Q: The target is the transcription antitermination protein NusB from Mucispirillum: MKRKRTQGRDYAIQMLYSATLADNSVSETKSSFRLEYADVTEEILGFADKLFETAYKNKEKDEAIISELINKNWTIDRIGAIERCILRLGVSELFEGDAPYYAVIDDYVTLAKSYGDEKSASFVNGILENVKNKFSIEFDNGRK

The starting design is a 91-residue minibinder: EEESPRERLEKLIKEGKMLVEYVKARGKRGERRIYKKMQKIADFFVENVLDDDDDDDDDDDERKKEAKKIVKRMKFILGLRELKVVKEAKQ

Modelled complex:
């Protein structure tokens, strides 16, 4: 269960990164991804599709939030393309609120480490924690 | 004597399609040279064929559509390959 969600987030990163490079639509991306990953279950693909589609749709909102939070002499242009995709997915998923914020942040930080280094992971962690705090994203105790 | 621009475009479209099929047939184990060639063809199409001008209205529309289609496929594949290479370098 937890491994399936982390894998779905990883697939969403791959979808968003390749779609950005290729300037593909949502439907083009989903079709092309399935041609390259024929053996993935629909459960995992459905989860990845949702994450990808939300981030794709919310590009301008996500980038505006990220830009505001990197105000320490950094511009969004200085962020690596992979980290930028991870941040967009993280911001979008935090606002969706379907998973606890700490699980979302932990997964994207781990994925940032797998694609980059400790510096990448620390940067992603800093930005996503600031989003959580700035927008008062909390774990609803009604969910336990 | 050098080939016409149209002959060159048709040749590169055909080559791009062959590279895509080659990579699909071998899974994700394609050689670095194949991906480099794919990148060169994609760059050529973007720089020399695929512009923002919509006024092209002749026989080249079909070739431009085909070039756009193959560029999207090649760039998608190149993106996935890049991510795989980055992760493998970390292992």
């Amino acid at each position: 269960m937890k491994r399936k969600r982390t894998q779905g987030r990883d697939y969403a990163i791959q979808m968003l990164y390749s779609a950005t490079l290729a300037d593909n639509s949502v439907s083009e991306t989903k079709s092309s991804f399935r041609l390259e990953y024929a053996d993935v279950t629909e459960e995992i693909l459905g989860f990845a599709d949702k994450l990808f589609e939300t981030a794709y749709k919310n590009k301008e909102k996500d980038e505006a939030i990220i830009s505001e939070l990197i105000n320490k002499n950094w511009t969004i242009d200085r962020i690596g393309a992979i980290e930028r995709c991870i941040l967009r997915l993280g911001v979008s998923e935090l606002f969706e609120g379907d998973a606890p914020y700490y699980a979302v942040i932990d997964d994207y930080v781990t994925l940032a480490k797998s694609y980059g280094d400790e510096k990448s992971a620390s940067f992603v962690n800093g930005i996503l924690e600031n989003v959580k705090n700035k927008f008062s994203i909390e774990f609803d105790n009604g969910r336990k | 004597e050098e080939e016409s621009p149209r002959e060159r475009l048709e040749k590169l479209i055909k080559e791009g399609k062959m590279l895509v099929e080659y990579v699909k047939a071998r899974g994700k184990r394609g050689e670095r040279r194949i991906y480099k060639k794919m990148q060169k063809i994609a760059d050529f199409f973007v720089e020399n064929v695929l512009d923002d001008d919509d006024d092209d209205d002749d026989d080249d529309d079909e070739r431009k559509k085909e070039a756009k289609k193959i560029v999207k496929r090649m760039k998608f594949i190149l993106g996935l390959r890049e991510l795989k290479v980055v992760k493998e370098a970390k292992q």

How does it sit?

A: Structures and binding outcomes here all come from computation, not measurement. The binder's third helix lies across a largely helical target surface. Its Phe76, Leu80 and Leu83 pack around target Phe33, Ser18 and Tyr17, flanked by salt bridges from its Lys72 and Lys87.

Q: Binder Lys72 pairs with target Glu28, Lys75 touches target Leu21 and Ala22, and Leu80 and Leu83 share target Gln14. Should p.Lys72Ser/p.Lys75Phe/p.Leu80Met/p.Leu83Ile keep, gain or lose binding?

A: It is likely to lose much of it. No reliable pose emerges, and no single mutation can be blamed.

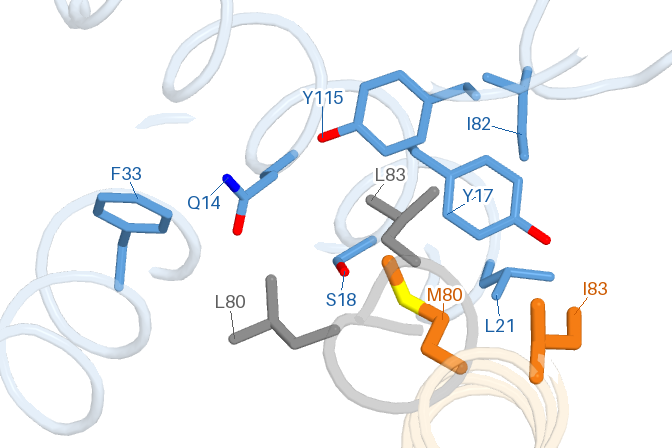
The p.Leu80Met/p.Leu83Ile mutations, overlaid on the earlier pose near target Gln14 and Tyr17, with old side chains gray, new ones orange and target residues blue. In every panel, a dashed line is a polar contact in that particular model; some don't hold up in repeat predictions, and the text doesn't count them.

Q: Binder Phe76 rests on target Phe33, Ile77 grazes target Glu36, and Leu83 and Val86 touch target Tyr115. Does p.Phe76Leu/p.Ile77Gly/p.Leu83Phe/p.Val86Met make a stronger partner?

A: No, a far weaker one is predicted, with uncertain placement. Reshaped packing or a helix-loosening glycine could be responsible.

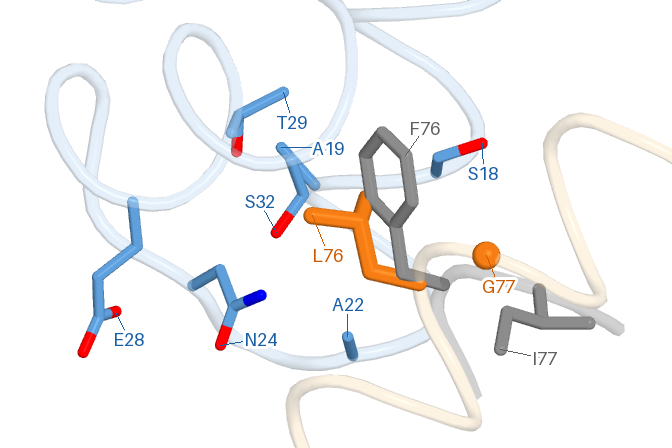
The p.Phe76Leu/p.Ile77Gly mutations near target Ser18, Thr29 and Ser32.

Q: Binder Lys87 pairs with target Asp10 and touches target Tyr115. How does p.Lys87Ile compare with the working design, our best so far?

A: Predicted binding is about equal. Isoleucine packs against target Ser114 and Tyr115, perhaps offsetting the lost salt bridge, while binder Lys75 leaves target Leu21. The mutation is not kept.

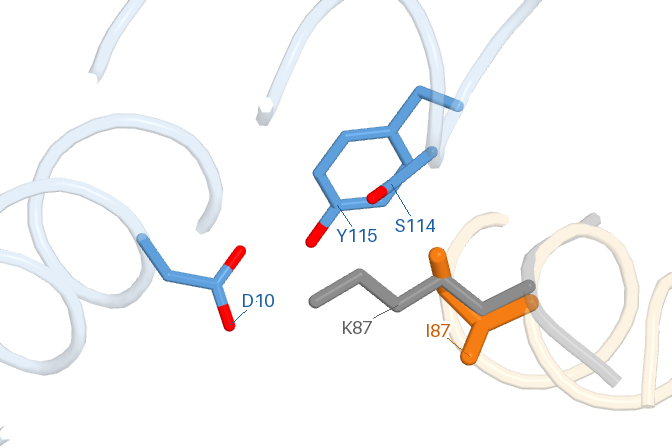
The p.Lys87Ile mutation beside target Asp10, Ser114 and Tyr115.

Q: What is expected of p.Lys72Glu, which replaces the lysine paired with target Glu28?

A: A likely loss of binding. Two negative charges now sit close together, presumably turning attraction into repulsion.

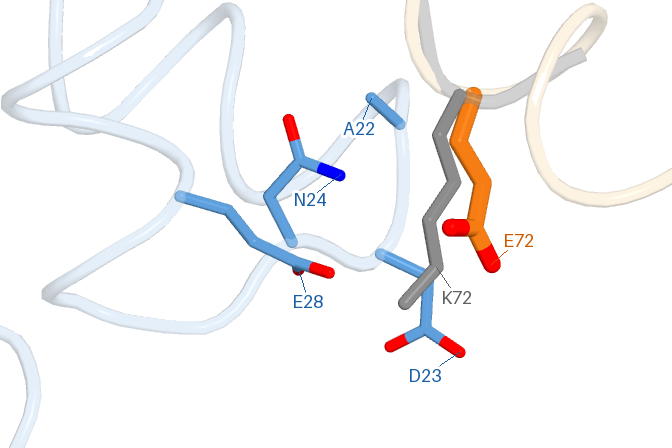
The p.Lys72Glu mutation near target Asn24 and Glu28.

Q: Binder Ile77 and Leu80 meet target Glu36, while Glu82 hydrogen-bonds to target Tyr17 and Leu83 packs against it. Is p.Ile77Val/p.Leu80Met/p.Glu82Gln/p.Leu83Ile a stronger partner?

A: No, it is modelled as far weaker, without a dependable pose. Even conservative swaps may together spoil a close fit.

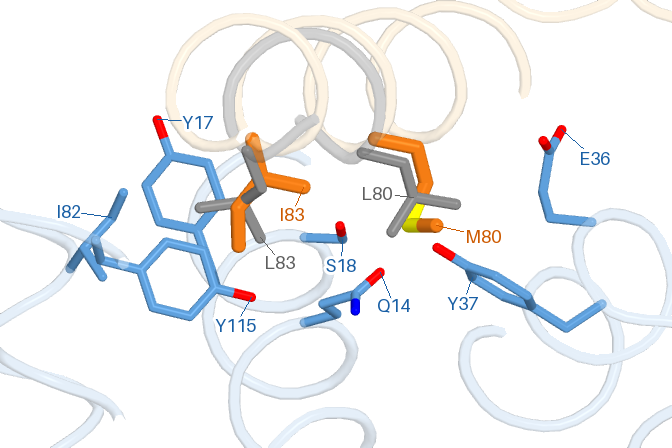
The p.Leu80Met/p.Leu83Ile mutations near target Gln14, Tyr17 and Tyr115.

Q: Binder Lys24 has no lasting contact; Lys72, Leu80 and Glu82 meet target Glu28, Phe33 and Tyr17, respectively. How does p.Lys24Arg/p.Lys72Leu/p.Leu80Thr/p.Glu82Leu bind?

A: Far more weakly, by prediction, and its position is unresolved. It removes a salt bridge partner, a hydrogen-bonding group and nonpolar bulk at once.

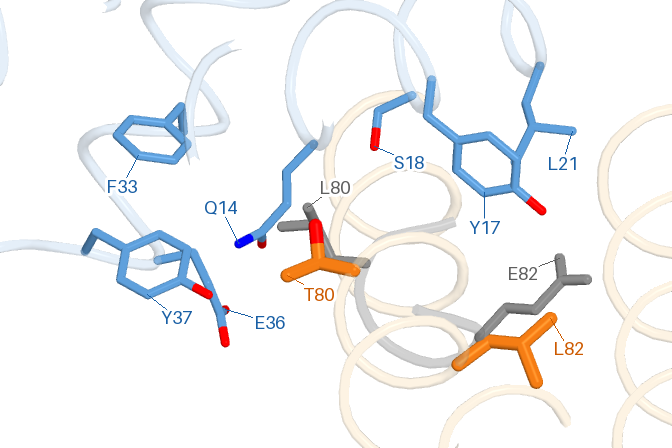
The p.Leu80Thr/p.Glu82Leu mutations near target Tyr17, Ser18 and Phe33.

Q: Binder Phe76 and Leu80 both pack on target Ser18 and Phe33, with Lys72 and Glu82 making polar contacts nearby. Does p.Lys72Arg/p.Phe76Tyr/p.Leu80Ile/p.Glu82Leu keep, gain or lose binding?

A: A large loss is likely, with no convincing pose. Arginine preserves the charge, so altered shapes or the lost hydrogen bond may matter more.

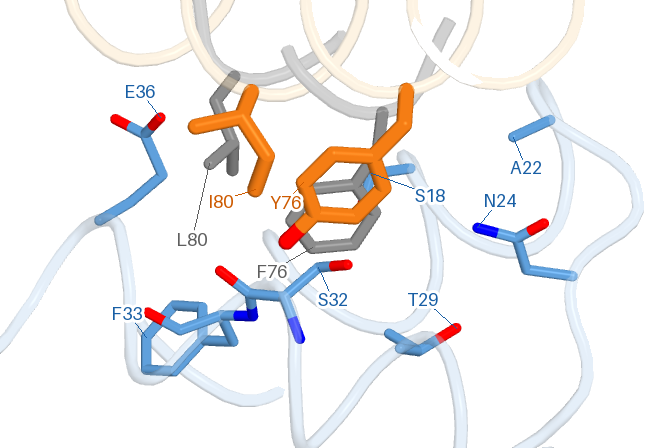
The p.Phe76Tyr/p.Leu80Ile mutations near target Ser18, Ser32 and Phe33.

Q: Would p.Lys72Arg/p.Leu80Phe/p.Glu82Asp/p.Leu83Phe be a stronger partner? It replaces the binder leucines on target Gln14 and the polar partners of target Glu28 and Tyr17.

A: No, a much weaker one is expected, and it finds no settled placement. The rings may crowd the interface, though neither is tested alone.

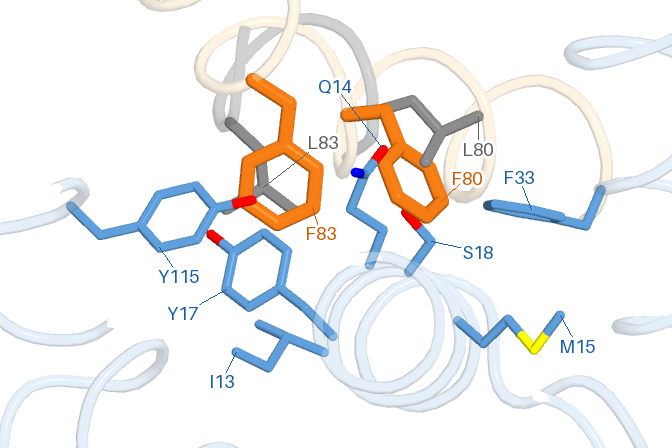
The p.Leu80Phe/p.Leu83Phe mutations, overlaid on the earlier pose near target Gln14, Phe33 and Tyr115.

Q: Binder Phe76 and Leu80 cover target Phe33, Glu82 meets target Tyr17, and Lys90 hydrogen-bonds to target Gly116's backbone. Describe binding for p.Phe76Gln/p.Leu80Ala/p.Glu82Lys/p.Lys90Asn.

A: It is predicted to be far weaker, with no trustworthy pose. Stripping nonpolar surface from the center is a plausible cause.

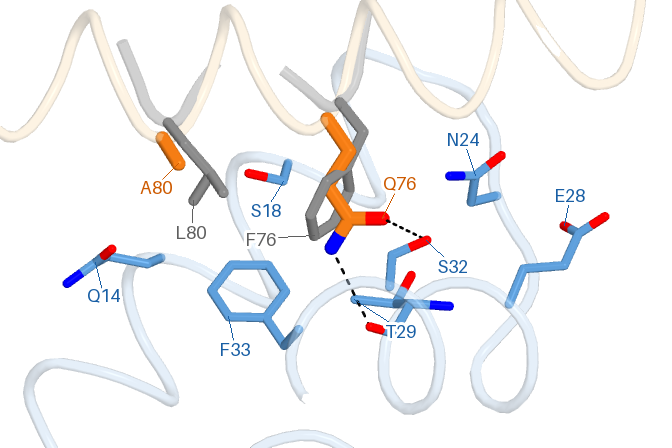
The p.Phe76Gln/p.Leu80Ala mutations near target Ser18, Thr29 and Phe33.

Q: Binder Glu1, Tyr22 and Lys24 make no persistent contact, and Ile77 only brushes target Glu36. What happens to binding with p.Glu1Met/p.Tyr22Glu/p.Lys24Arg/p.Ile77Val?

A: It is likely to stay about the same. Arg24 reaches target Leu35 and Val77 packs on target Glu36, apparently peripheral gains. The starting design remains the working design.

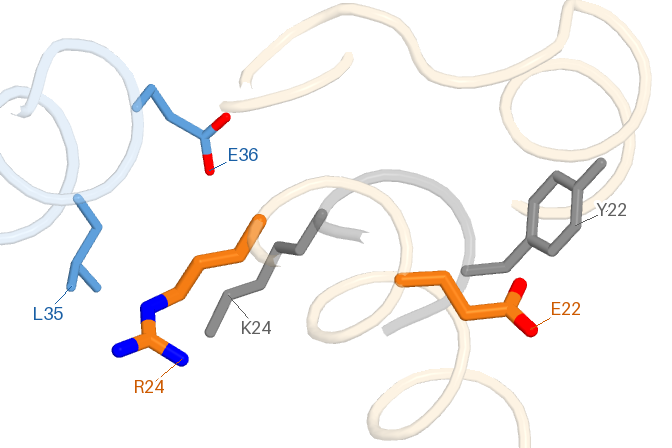
The p.Lys24Arg/p.Tyr22Glu mutations, with target Leu35 and Glu36.

Q: Binder Gly79 lightly touches target Tyr17, Ser18 and Leu21. Does p.Gly79Phe give a stronger partner?

A: No, a far weaker one is predicted, lacking a credible pose. Glycine probably lets the helix approach closely, leaving no room for a ring.

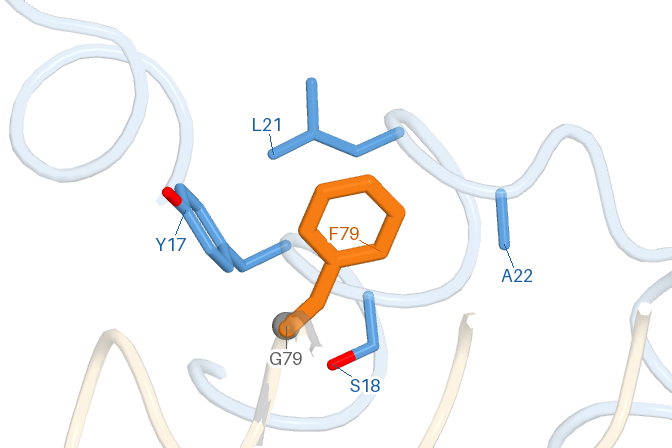
The p.Gly79Phe mutation near target Tyr17, Ser18 and Leu21.

Q: Binder Lys24 has no stable contact, Arg73 skims target Ser32, Leu35 and Glu36, and Val86 and Lys87 touch target Tyr115, the lysine also pairing with target Asp10. How does p.Lys24Arg/p.Arg73Gln/p.Val86Leu/p.Lys87Arg compare?

A: It is predicted to bind more tightly and becomes the working design. Arg24 packs on target Leu35 and pairs with target Glu36. Arg87 retains lysine's contacts and hydrogen-bonds to target Ser114, while binder Lys90 gains a bond to target Lys113's backbone. Gln73 loses contact and Leu86 nearly does. Arginine's reach and hydrogen-bonding capacity may help, but no mutation is isolated.

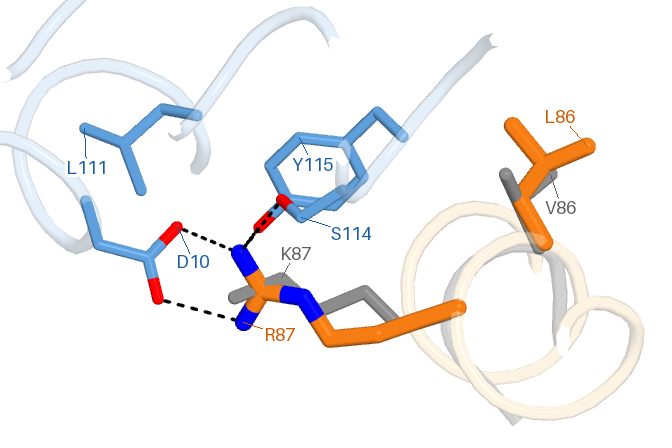
The p.Lys87Arg/p.Val86Leu mutations near target Asp10, Ser114 and Tyr115.

Q: Binder Leu80 packs against target Gln14, Ser18, Phe33 and Glu36. Should p.Leu80Val keep, gain or lose binding?

A: It is likely to lose binding. Valine stops packing on target Gln14 and Ser18, and binder Phe76 loses its backbone hydrogen bond to the latter. Although binder Leu83 gains target Ile13, the shorter side chain seems to underfill the site.

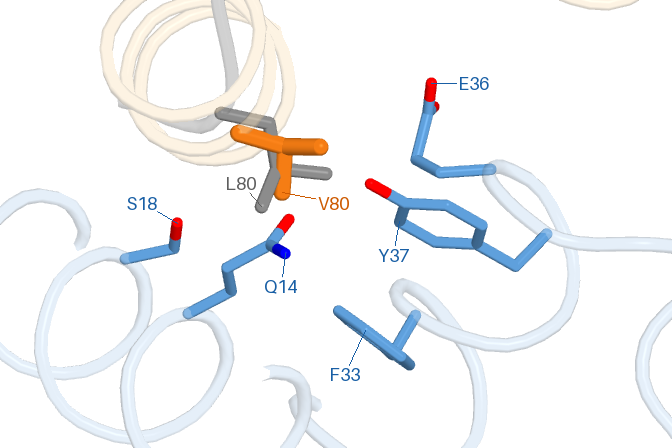
The p.Leu80Val mutation near target Gln14, Ser18 and Phe33.

Q: Binder Arg24 pairs with target Glu36, loop residue Lys28 touches target Tyr37, and Gly79 and Leu83 adjoin target Tyr17. Is p.Arg24Gln/p.Lys28Pro/p.Gly79Gln/p.Leu83Tyr a stronger partner?

A: No, it is computed to be far weaker and cannot be placed reliably. Crowding at binder position 79 would fit the earlier phenylalanine result, but the other mutations may contribute.

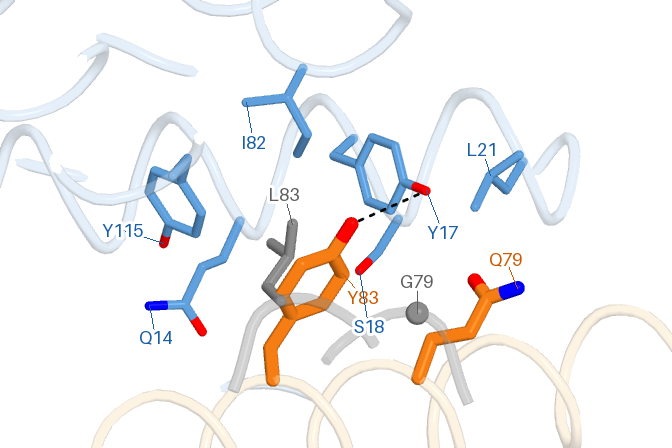
The p.Leu83Tyr/p.Gly79Gln mutations near target Tyr17, Leu21 and Tyr115.

Q: Binder Lys72, Lys75, Phe76 and Leu83 meet target Glu28, Leu21, Phe33 and Ile82, respectively. How does p.Lys72Leu/p.Lys75Met/p.Phe76Arg/p.Leu83Lys bind?

A: Much more weakly, the model suggests, with no clear pose. Putting charges into nonpolar packing sites is probably costly.

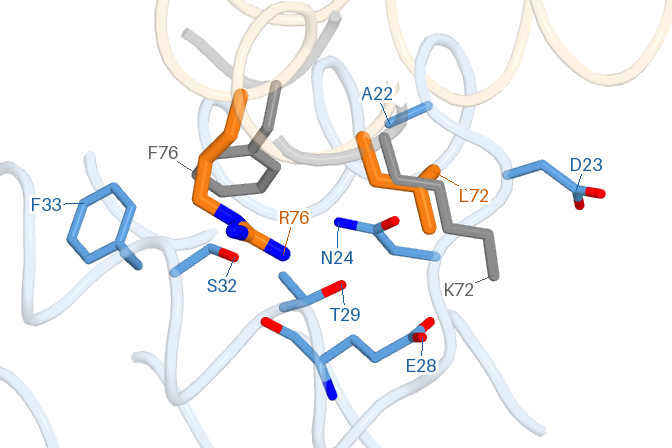
The p.Phe76Arg/p.Lys72Leu mutations, overlaid on the earlier pose near target Glu28 and Phe33.

Q: Binder Met74, in the third helix, has no sustained target contact. Does p.Met74Leu keep, gain or lose binding?

A: It is likely to gain binding, and it is carried forward. Leu74 makes no steady contact either, but binder Arg81 now pairs with target Glu36, and binder Arg24 shifts its packing from target Leu35 to Glu36. The effect appears indirect, perhaps through helix positioning.

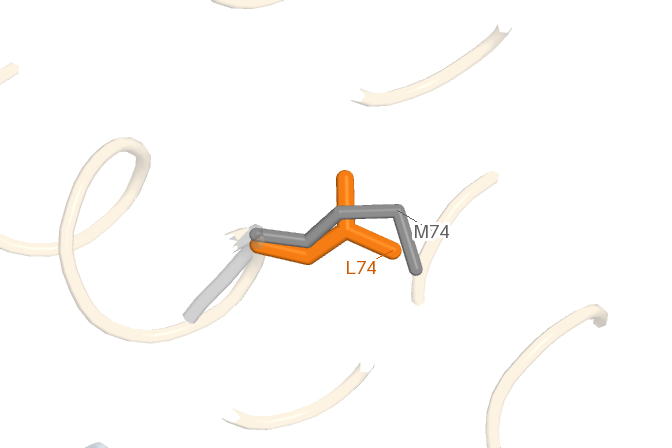
The p.Met74Leu mutation, with no target residue close enough to draw.

Q: Which design is best overall?

A: The one carrying p.Lys24Arg/p.Arg73Gln/p.Met74Leu/p.Val86Leu/p.Lys87Arg, with a confidently modelled interface and far better predicted binding than the start: EEESPRERLEKLIKEGKMLVEYVRARGKRGERRIYKKMQKIADFFVENVLDDDDDDDDDDDERKKEAKKIVKQLKFILGLRELKVLREAKQ

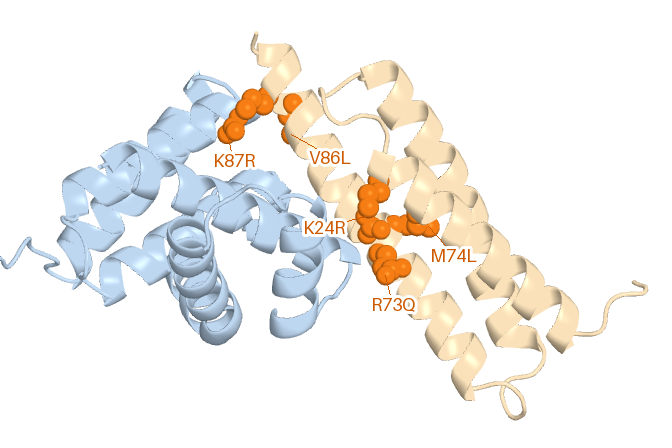
The final complex, with the target pale blue, the binder pale orange and side chains that differ from the start as orange spheres.

Q: What does this target want from a binder?

A: The predictions favor a closely fitting helix with nonpolar binder Phe76, Leu80 and Leu83 along target Phe33, Ser18 and Tyr17, tiny Gly79 between them, and Glu82 hydrogen-bonding to target Tyr17. Of these, only positions 79 and 80 are tested alone.

Around that center, they favor positive side chains facing the target's acids: binder Lys72 at Glu28, Arg24 and Arg81 at Glu36, and Arg87 at Asp10, although position 87 also tolerates isoleucine. Leucine is preferred to methionine at binder position 74, away from the interface. They disfavor a negative charge at 72, bulk at 79, a shorter side chain at 80 and reshaping several interface positions at once.